Student: The site we want to cover is crowded with charge: arginines sit among aspartates and glutamates, on helices and loops that offer little hydrophobic surface. How should an antibody Fv meet such a mixture? The target is a helix-turn-helix protein from Actinomycetes.

Target sequence: MVRLPLTPAQIEAGRRLGTHLRTARGDRDLASVAEAAGISPETLRKIETGRLPSPAFGTVVALSQALDIPLQELADTWRAASLAESA

Starting Fv: VH: EVTLKESGPALVKPTQTLTLTCTFSGFSQTNGLIRIGWIRQPPGKALEWLANISSSDKKNYNPSLKNRLTISKDTSKNQVVLTMTNMDPVDTATYYCARSIDGDIEVWGQGTMVTVSS VL: DIQMTQSPSSLSASVGDRVTITCLASEDIHALLAWYQQKPGKAPKLLIQAAEFLQSGVPSRFSGSGSGTDYTLTISSLQPEDFATYYCQQSLSSSLTFGGGTKVEIK

Predicted complex (target, then binder):
Amino acid sequence: MVRLPLTPAQIEAGRRLGTHLRTARGDRDLASVAEAAGISPETLRKIETGRLPSPAFGTVVALSQALDIPLQELADTWRAASLAESA
Amino acid sequence: EVTLKESGPALVKPTQTLTLTCTFSGFSQTNGLIRIGWIRQPPGKALEWLANISSSDKKNYNPSLKNRLTISKDTSKNQVVLTMTNMDPVDTATYYCARSIDGDIEVWGQGTMVTVSS
Amino acid sequence: DIQMTQSPSSLSASVGDRVTITCLASEDIHALLAWYQQKPGKAPKLLIQAAEFLQSGVPSRFSGSGSGTDYTLTISSLQPEDFATYYCQQSLSSSLTFGGGTKVEIK
């Protein structure tokens, strides 16, 4: 059994990832995208709202494919905390 | 501060078309996840969702009323407009404008009472 | 259309009582359920989203639970200000539907 806690940085990264995925899904049906990604609609909603901020890598890959988002874009979003340093 | 304000007639005769306008302020329309829509409540009865519209003009309608409803927006005026055709006394209700994200209705207007009678 | 059936339609309880309201969906809604409180003459107010997550400012005596088709709103110690009608609403479908409401009356 692996115990949290996630760091504040990881929680914030999860919120950014979730927002990116939700925006990419747009008006597509939640259940249909979840099915294409091999997860439940509940799991997808938790990811989108940041309530599951560090989803399994396989889930992120499946969502990248289901939503036709380059995986690197999701990775960049997750890491965007360093943008404050570059700005 | 986020506000939603309904406007329209208080009295409509049977068979007429109802037009309701929601004027909103305090938030950006550029967020494609936000939907503005309408819910009604007949006196003493349950809430019934009618329709909503997104910033990208995507529309959802209550299937049982779809042939009577049209929702549209006027971005320049920060308004969302609902029309409902062929009004009947059973359509007497308080009509609420509402803002939602993913179906969760976070902000409600005060509502406007519409009476349908001869 | 996903039908939402609330029970009971009304109840009376004393201050301090534990109150439980049930919402049944006609199909699995995967915890995509909200609870609203509506006081007489007022617009509804969102209490709980995603079956269990309280909105900011909602007292901790309110809680939500459930999965699949069966969901519950619980008030652990009823207060006089909790006199209201409560509605569940599913958001799995883009065609949103509400339960019939549960009127809570304070004895």
């Amino acid at each position: 059994m692996v115990r949290l806690p996630l760091t504040p940085a990881q929680i914030e990264a999860g919120r950014r990832l979730g927002t990116h995925l939700r925006t990419a899904r747009g008006d597509r049906d939640l259940a249909s995208v979840a099915e294409a990604a091999g997860i439940s609609p509940e799991t997808l909603r938790k990811i989108e709202t940041g309530r599951l901020p560090s989803p399994a890598f396989g889930t992120v890959v499946a969502l990248s494919q289901a939503l036709d988002i380059p995986l690197q874009e999701l990775a960049d979003t997750w890491r965007a905390a360093s943008l404050a340093e570059s700005a | 501060e986020v506000t939603l304000k309904e406007s329209g007639p208080a009295l409509v005769k049977p068979t007429q078309t109802l037009t309701l306008t929601c004027t909103f302020s305090g938030f950006s329309q550029t967020n494609g996840l936000i939907r503005i829509g309408w819910i009604r409540q007949p006196p003493g009865k349950a809430l019934e969702w009618l329709a909503n519209i997104s910033s990208s003009d995507k529309k959802n309608y209550n299937p049982s009323l779809k042939n009577r409803l049209t929702i549209s927006k006027d971005t320049s005026k920060n308004q969302v407009v609902l029309t409902m055709t062929n009004m009947d006394p059973v359509d007497t209700a308080t009509y609420y404008c509402a803002r939602s994200i993913d179906g969760d209705i976070e902000v409600w207007g005060q509502g406007t009472m519409v009476t349908v009678s001869s | 259309d996903i039908q939402m059936t609330q029970s009971p339609s009304s109840l009376s309880a004393s201050v301090g009582d534990r109150v439980t309201i049930t919402c049944l969906a006609s199909e699995d809604i995967h915890a995509l359920l909200a609870w609203y409180q509506q006081k007489p003459g007022k617009a509804p107010k969102l209490l709980i989203q995603a079956a269990e997550f309280l909105q900011s400012g909602v007292p901790s005596r309110f809680s939500g639970s459930g999965s699949g088709t069966d969901y519950t709103l619980t008030i652990s110690s009823l207060q006089p200000e909790d006199f209201a009608t409560y509605y569940c609403q599913q958001s799995l479908s883009s065609s949103l539907t509400f339960g019939g409401g549960t009127k809570v009356e304070i004895k």

Tutor: Every structure and outcome we discuss is computed, not measured. Numbering runs sequentially along each chain and follows no antibody scheme. At the start, the heavy chain meets target Arg22, Arg25, Asp27 and Arg45, while the light chain lies against target Leu30, Pro41, Glu42, Arg45 and Arg51.

Student: Does heavy-chain Asp102→Glu strengthen the binder's hold on the target?

Tutor: No, predicted binding gets far weaker. Asp102, in CDR-H3, forms salt bridges with target Arg22 and Arg25 and rests against Arg45, whereas the mutant has no reliable pose. Glutamate keeps the charge but adds a methylene, so the placement of the carboxylate probably matters.

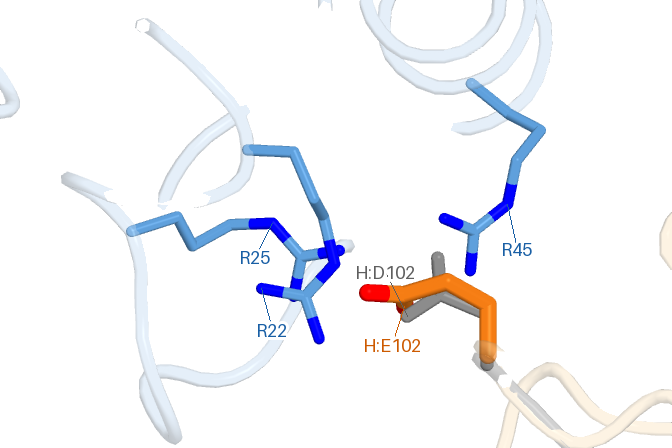
Heavy-chain Asp102→Glu is laid onto the earlier pose near target Arg22, Arg25 and Arg45, with the old side chain gray, the new one orange and target residues blue. Throughout, dashed lines are the polar contacts of just the one model drawn; the text follows the consensus of the predictions, so the two can differ.

Student: Does the heavy-chain Leu33→Thr/light-chain Ala31→Gln mutant enhance binding?

Tutor: No, modelled binding is essentially unaltered. Heavy-chain position 33 still touches target Arg22, and light-chain position 31 still touches target Glu42. Elsewhere, heavy-chain Ser56 and Lys58 gain hydrogen bonds to target Asp27, and heavy-chain Asp104 pairs with target Arg45 as Asp102 leaves it. This brings no net benefit, so we keep the start.

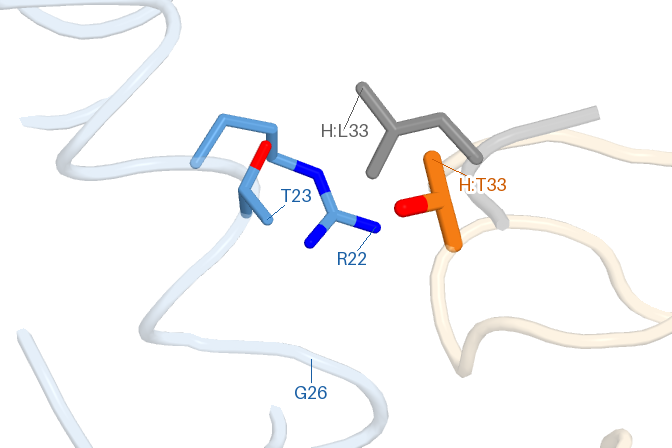
Heavy-chain Leu33→Thr is shown with target Arg22, Thr23 and Gly26.

Student: Does heavy-chain Asp102→Trp/light-chain Leu32→Val cost us anything?

Tutor: Yes, a great deal of predicted binding is lost, and no dependable complex emerges. Tryptophan cannot replace the aspartate's salt bridges, and valine shortens a side chain that lies against target Leu30 and Arg45. Either substitution could be responsible.

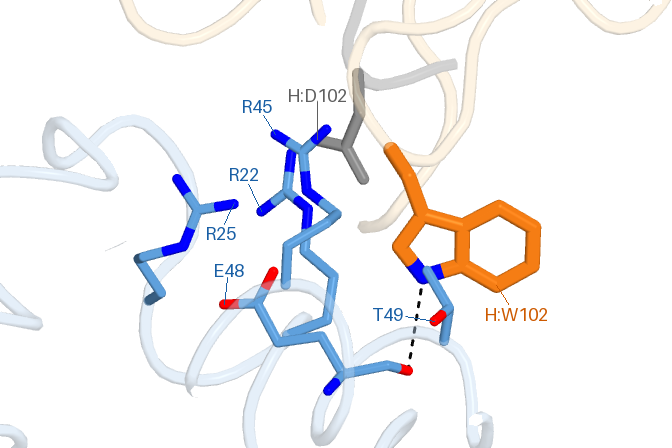
Heavy-chain Asp102→Trp is shown with target Arg22, Arg25, Arg45, Glu48 and Thr49.

Student: Would heavy-chain Asp102→Gly/light-chain Gln49→His be preferred over the running best?

Tutor: No, the start is expected to bind far better. Glycine removes the carboxylate, while Gln49, a framework residue, only grazes target Arg51. I suspect the missing salt bridges, but the substitutions come together and the mutant's placement is uncertain.

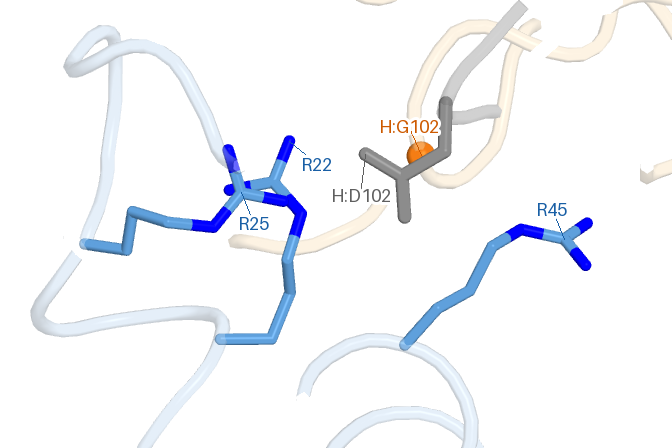
Heavy-chain Asp102→Gly is shown with target Arg22, Arg25 and Arg45.

Student: Does heavy-chain Gly32→Ala/Ser56→Arg help or hurt?

Tutor: It helps predicted binding, and this mutant becomes the running best. Neither position 32 in CDR-H1 nor position 56 in CDR-H2 touches the target consistently, before or after, so the contacts do not explain the gain.

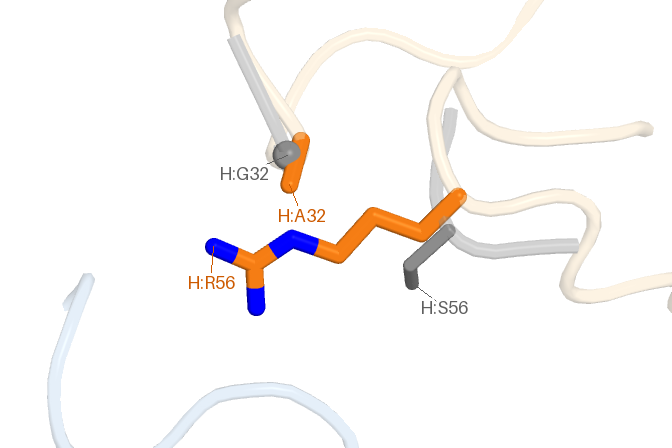
Heavy-chain Gly32→Ala/Ser56→Arg is shown with no target residue close enough to draw.

Student: I'd welcome your opinion on whether light-chain Ala31→Val pushes affinity up or down.

Tutor: Far down, in the prediction. This CDR-L1 alanine sits against target Glu42, and with valine the Fv finds no convincing position. Size alone is an unlikely cause, since the earlier mutant tolerates glutamine here. Valine branches right beside the backbone, which may crowd the loop or its neighbors.

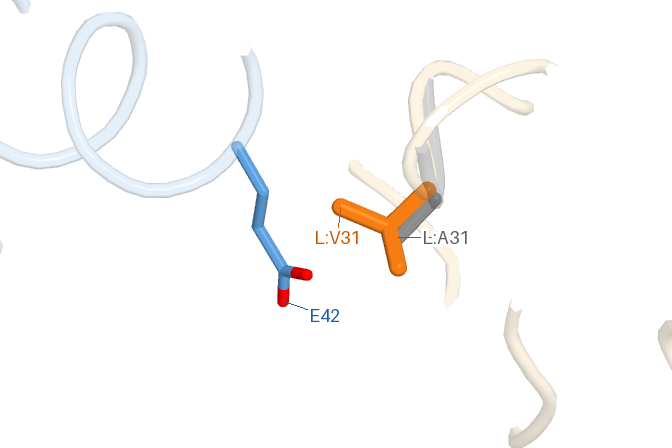
Light-chain Ala31→Val is laid onto the earlier pose beside target Glu42.

Student: Does heavy-chain Leu33→Tyr strengthen the hold?

Tutor: Yes, it strengthens modelled binding, and we carry it forward. Leucine touches target Arg22, while tyrosine reaches Thr23 as well. Nearby, heavy-chain Ala32 now meets target Gly26, and heavy-chain Ser54 hydrogen-bonds to target Asp27. The broader side chain may help seat the heavy chain along the helix and the loop that follows.

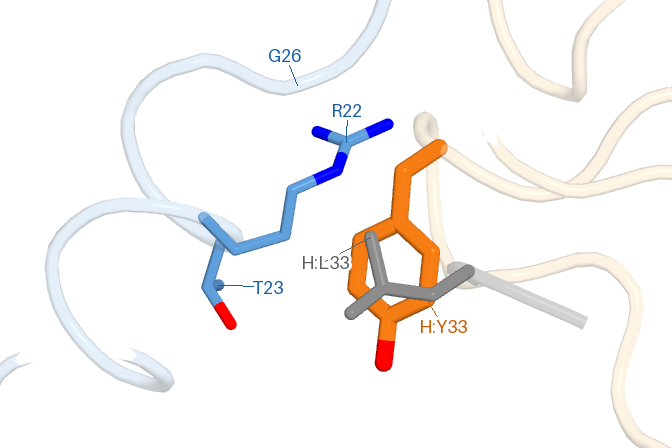
Heavy-chain Leu33→Tyr is shown with target Arg22, Thr23 and Gly26.

Student: Does the light-chain Leu32→Asp mutant enhance binding?

Tutor: No, it sharply reduces computed binding and leaves the pose unresolved. Leucine lies against target Leu30 and Arg45. An acid might seem suited to the arginine, but it probably sacrifices hydrophobic contact and puts a charge against the target's leucine, where shedding water is costly.

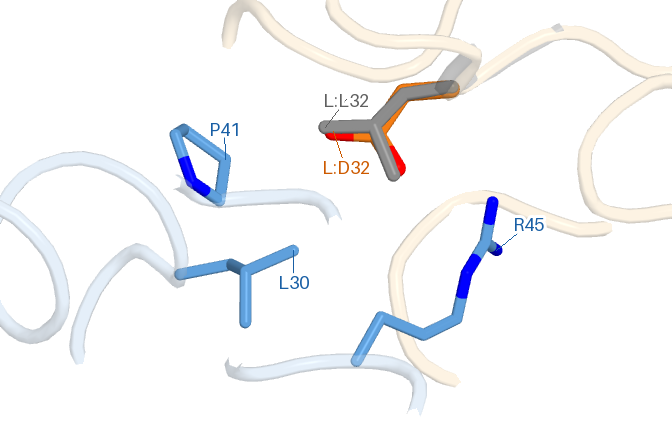
Light-chain Leu32→Asp is laid onto the earlier pose near target Leu30, Pro41 and Arg45.

Student: Does heavy-chain Asp102→Gln cost us anything?

Tutor: Yes, the predicted loss is large, with no trustworthy pose. A neutral amide would avoid the like charge of nearby target Glu48, but it cannot form salt bridges with Arg22 and Arg25. Those apparently outweigh the repulsion.

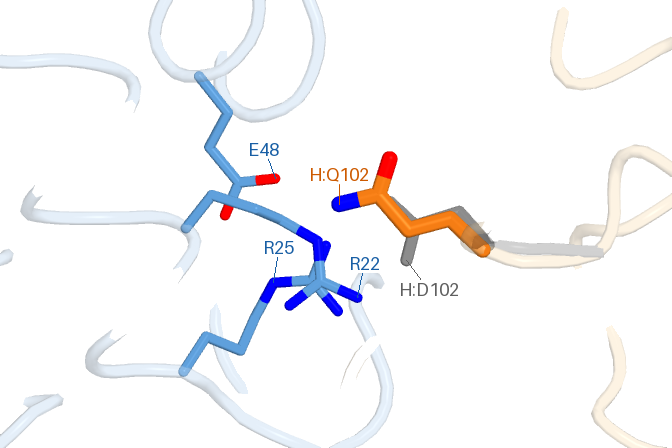
Heavy-chain Asp102→Gln is laid onto the earlier pose near target Arg22, Arg25 and Glu48.

Student: Would light-chain Phe53→Glu be preferred over the running best?

Tutor: Yes, it is predicted to bind better, and it takes over that role. The CDR-L2 phenylalanine simply rests against target Arg51. Glutamate keeps that contact and adds salt bridges to both Arg45 and Arg51. Target Arg45 gives up its pairing with heavy-chain Asp104 and its contact with light-chain Leu32, but an acid serving two arginines seems worth the exchange.

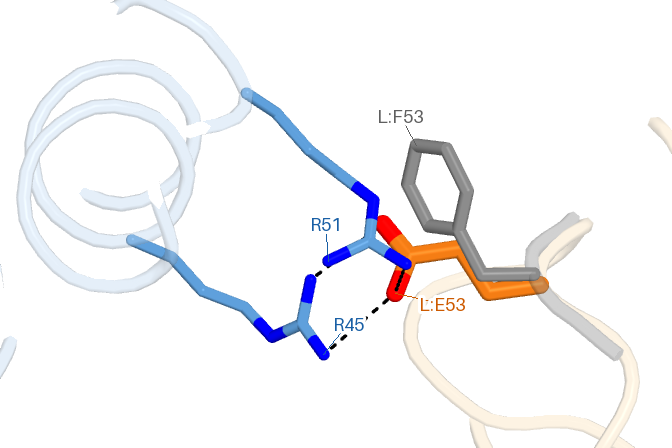
Light-chain Phe53→Glu is shown with target Arg45 and Arg51.

Student: Does heavy-chain Ser54→Arg/Asp102→Ile help or hurt?

Tutor: It hurts badly in the prediction. The mutant removes both the hydroxyl that bonds to target Asp27 and the carboxylate that pairs with target Arg22 and Arg25. No credible pose shows what the new residues do, and the blame cannot be divided.

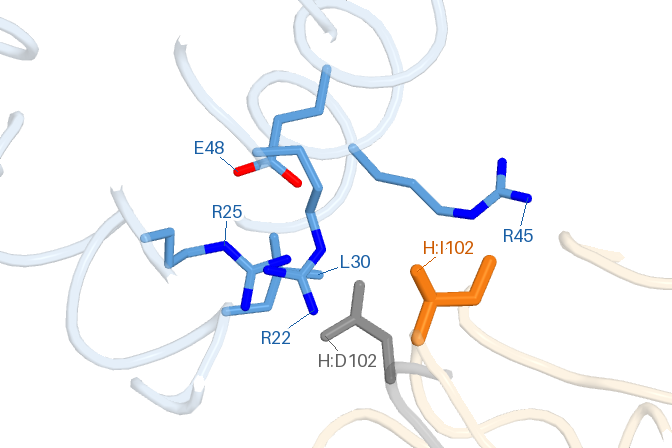
Heavy-chain Asp102→Ile is shown with target Arg22, Arg25, Leu30, Arg45 and Glu48.

Student: In your view, does light-chain Ala31→Asn push affinity up or down?

Tutor: Neither direction, it seems from the prediction. In the running best, alanine only brushes target Glu42, whereas asparagine lies against it and makes a hydrogen bond. That bond may merely replace ones both partners make with water. Alanine stays.

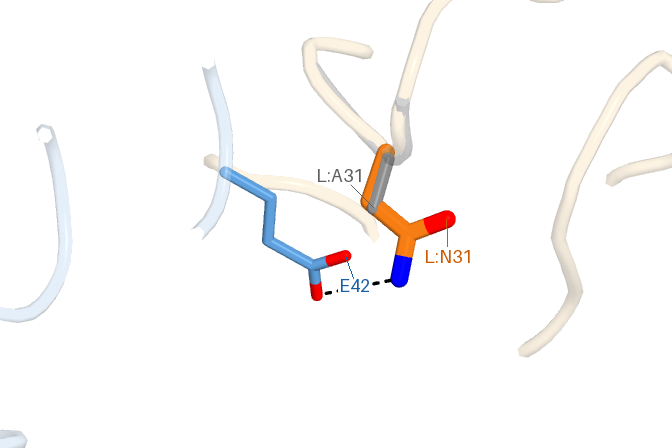
Light-chain Ala31→Asn is shown with target Glu42.

Student: Does light-chain Ala31→Met strengthen the hold?

Tutor: No, computed binding stays roughly where it is. Methionine makes fuller contact with target Glu42 to no evident advantage. Like glutamine and asparagine, it is unbranched at the beta carbon, which supports the idea that valine's trouble is shape.

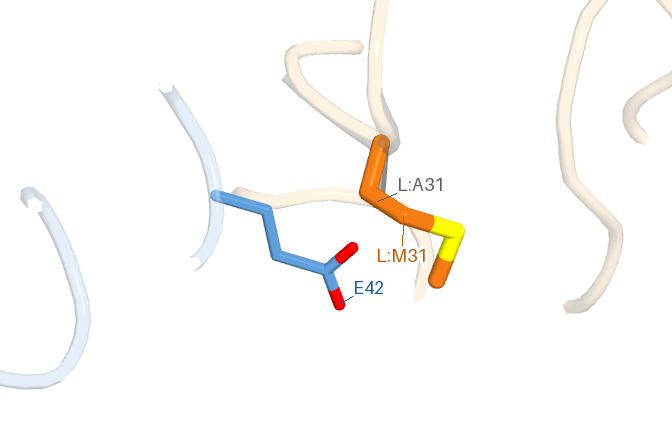
Light-chain Ala31→Met is shown with target Glu42.

Student: Does the light-chain His30→Leu mutant enhance binding?

Tutor: No, it greatly reduces predicted binding, and the complex is no longer well defined. His30, in CDR-L1, lies against target Pro41. Flat aromatic rings often sit well on proline, and leucine may be unable to reproduce that fit despite being hydrophobic.

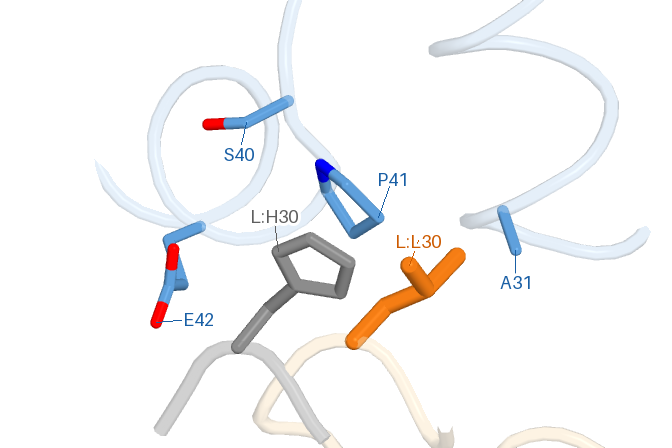
Light-chain His30→Leu is shown with target Ala31, Ser40, Pro41 and Glu42.

Student: Does heavy-chain Ala32→Gly cost us anything?

Tutor: No cost; modelled binding holds. Alanine rests on target Gly26, while glycine only skims Gly26 and Asp27, and heavy-chain Arg35 loses its hydrogen bond to the target Asp27 backbone. Since this undoes half of the earlier pair, Arg56 may be the more useful half, though the surrounding design now differs. The running best keeps alanine.

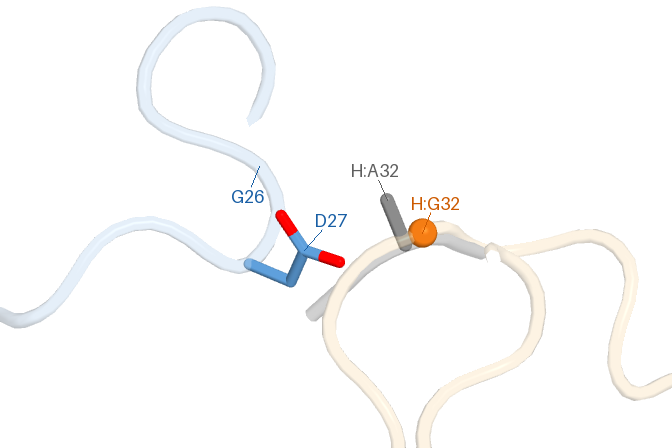
Heavy-chain Ala32→Gly is shown with target Gly26 and Asp27.

Student: Would heavy-chain Tyr33→Gln/light-chain His30→Tyr be preferred over the running best?

Tutor: Yes, it is expected to bind better, and both substitutions go forward. Heavy-chain Gln33 maintains the contact with target Arg22. Light-chain Tyr30 keeps a ring on target Pro41 and extends to Ser40. That wider coverage is a plausible reason, but neither substitution appears alone, so the credit belongs to the pair.

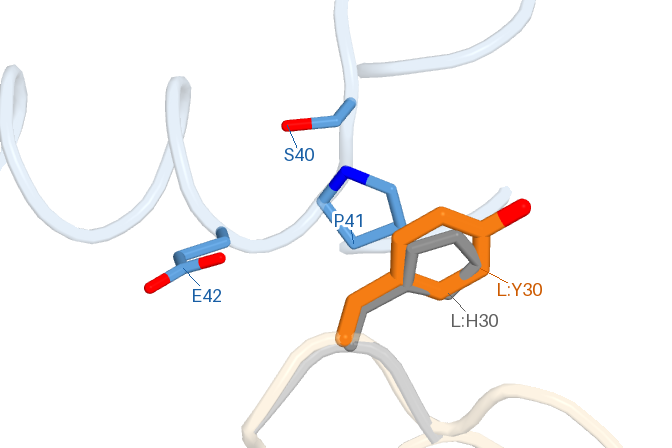
Light-chain His30→Tyr is shown with target Ser40, Pro41 and Glu42.

Student: Does heavy-chain Asp102→Arg/light-chain Leu92→Tyr help or hurt?

Tutor: It hurts predicted binding severely, leaving no reliable arrangement. Arginine brings positive charge to target Arg22 and Arg25, probably turning attraction into repulsion. Leu92 in CDR-L3 touches target Pro41, where a bulkier tyrosine might also interfere.

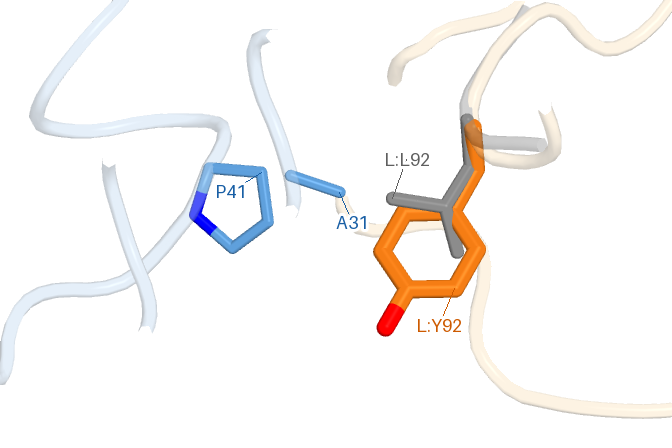
Light-chain Leu92→Tyr is laid onto the earlier pose near target Ala31 and Pro41.

Student: What is your opinion of heavy-chain Ser55→Ala: affinity up or down?

Tutor: Neither, as far as the prediction shows. This CDR-H2 position makes no lasting target contact with either side chain, so the hydroxyl appears dispensable. The running best is unchanged.

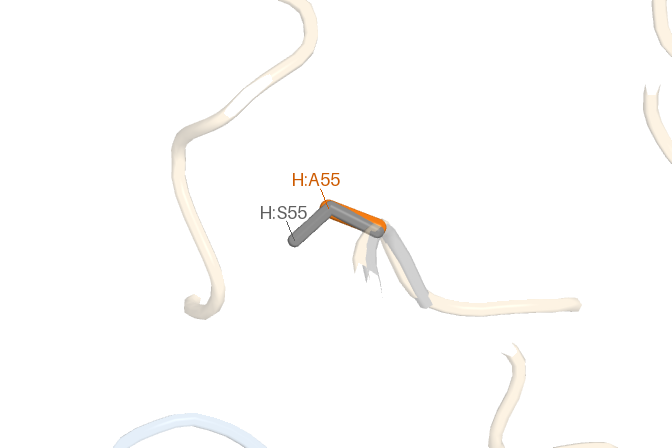
Heavy-chain Ser55→Ala is shown with no target residue close enough to draw.

Student: Which design comes out best overall?

Tutor: The one carrying heavy-chain Gly32→Ala/Leu33→Gln/Ser56→Arg and light-chain His30→Tyr/Phe53→Glu. It is predicted to bind far better than the start, and its interface is modelled with confidence.

Its sequence is: VH: EVTLKESGPALVKPTQTLTLTCTFSGFSQTNAQIRIGWIRQPPGKALEWLANISSRDKKNYNPSLKNRLTISKDTSKNQVVLTMTNMDPVDTATYYCARSIDGDIEVWGQGTMVTVSS VL: DIQMTQSPSSLSASVGDRVTITCLASEDIYALLAWYQQKPGKAPKLLIQAAEELQSGVPSRFSGSGSGTDYTLTISSLQPEDFATYYCQQSLSSSLTFGGGTKVEIK

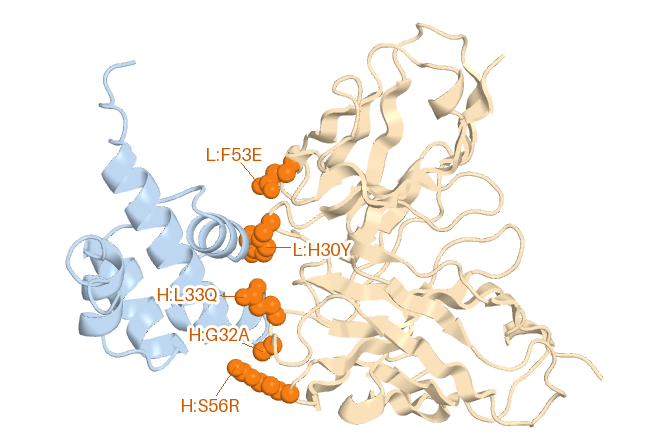
The whole final complex shows the target in pale blue and the binder in pale orange, with side chains that differ from the start as orange spheres.

Student: So what does this target want from a binder?

Tutor: The predictions favor well-placed acids facing its arginines: heavy-chain Asp102 for target Arg22 and Arg25, and light-chain Glu53 for target Arg45 and Arg51, with light-chain Glu52 also pairing with Arg51. They also favor an aromatic ring at light-chain position 30, which shares target Pro41 with light-chain Leu92, and a hydrophobic light-chain Leu32 against target Leu30.

In the best model, heavy-chain Arg35, Ser54 and Lys58 hydrogen-bond to target Asp27, heavy-chain Arg56 now touches it, and Lys58 pairs with target Asp29. That suggests polar and basic partners for the acidic loop, though their separate contributions are untested. Heavy-chain position 33 reaches target Arg22 with several kinds of side chain, and extra contact from light-chain position 31 earns nothing.

Above all, the predictions argue against replacing heavy-chain Asp102, since every mutant lacking it fares far worse, even with glutamate. On the light chain, they disfavor leucine in place of the ring at position 30, beta-branched valine at 31 and an acid at 32.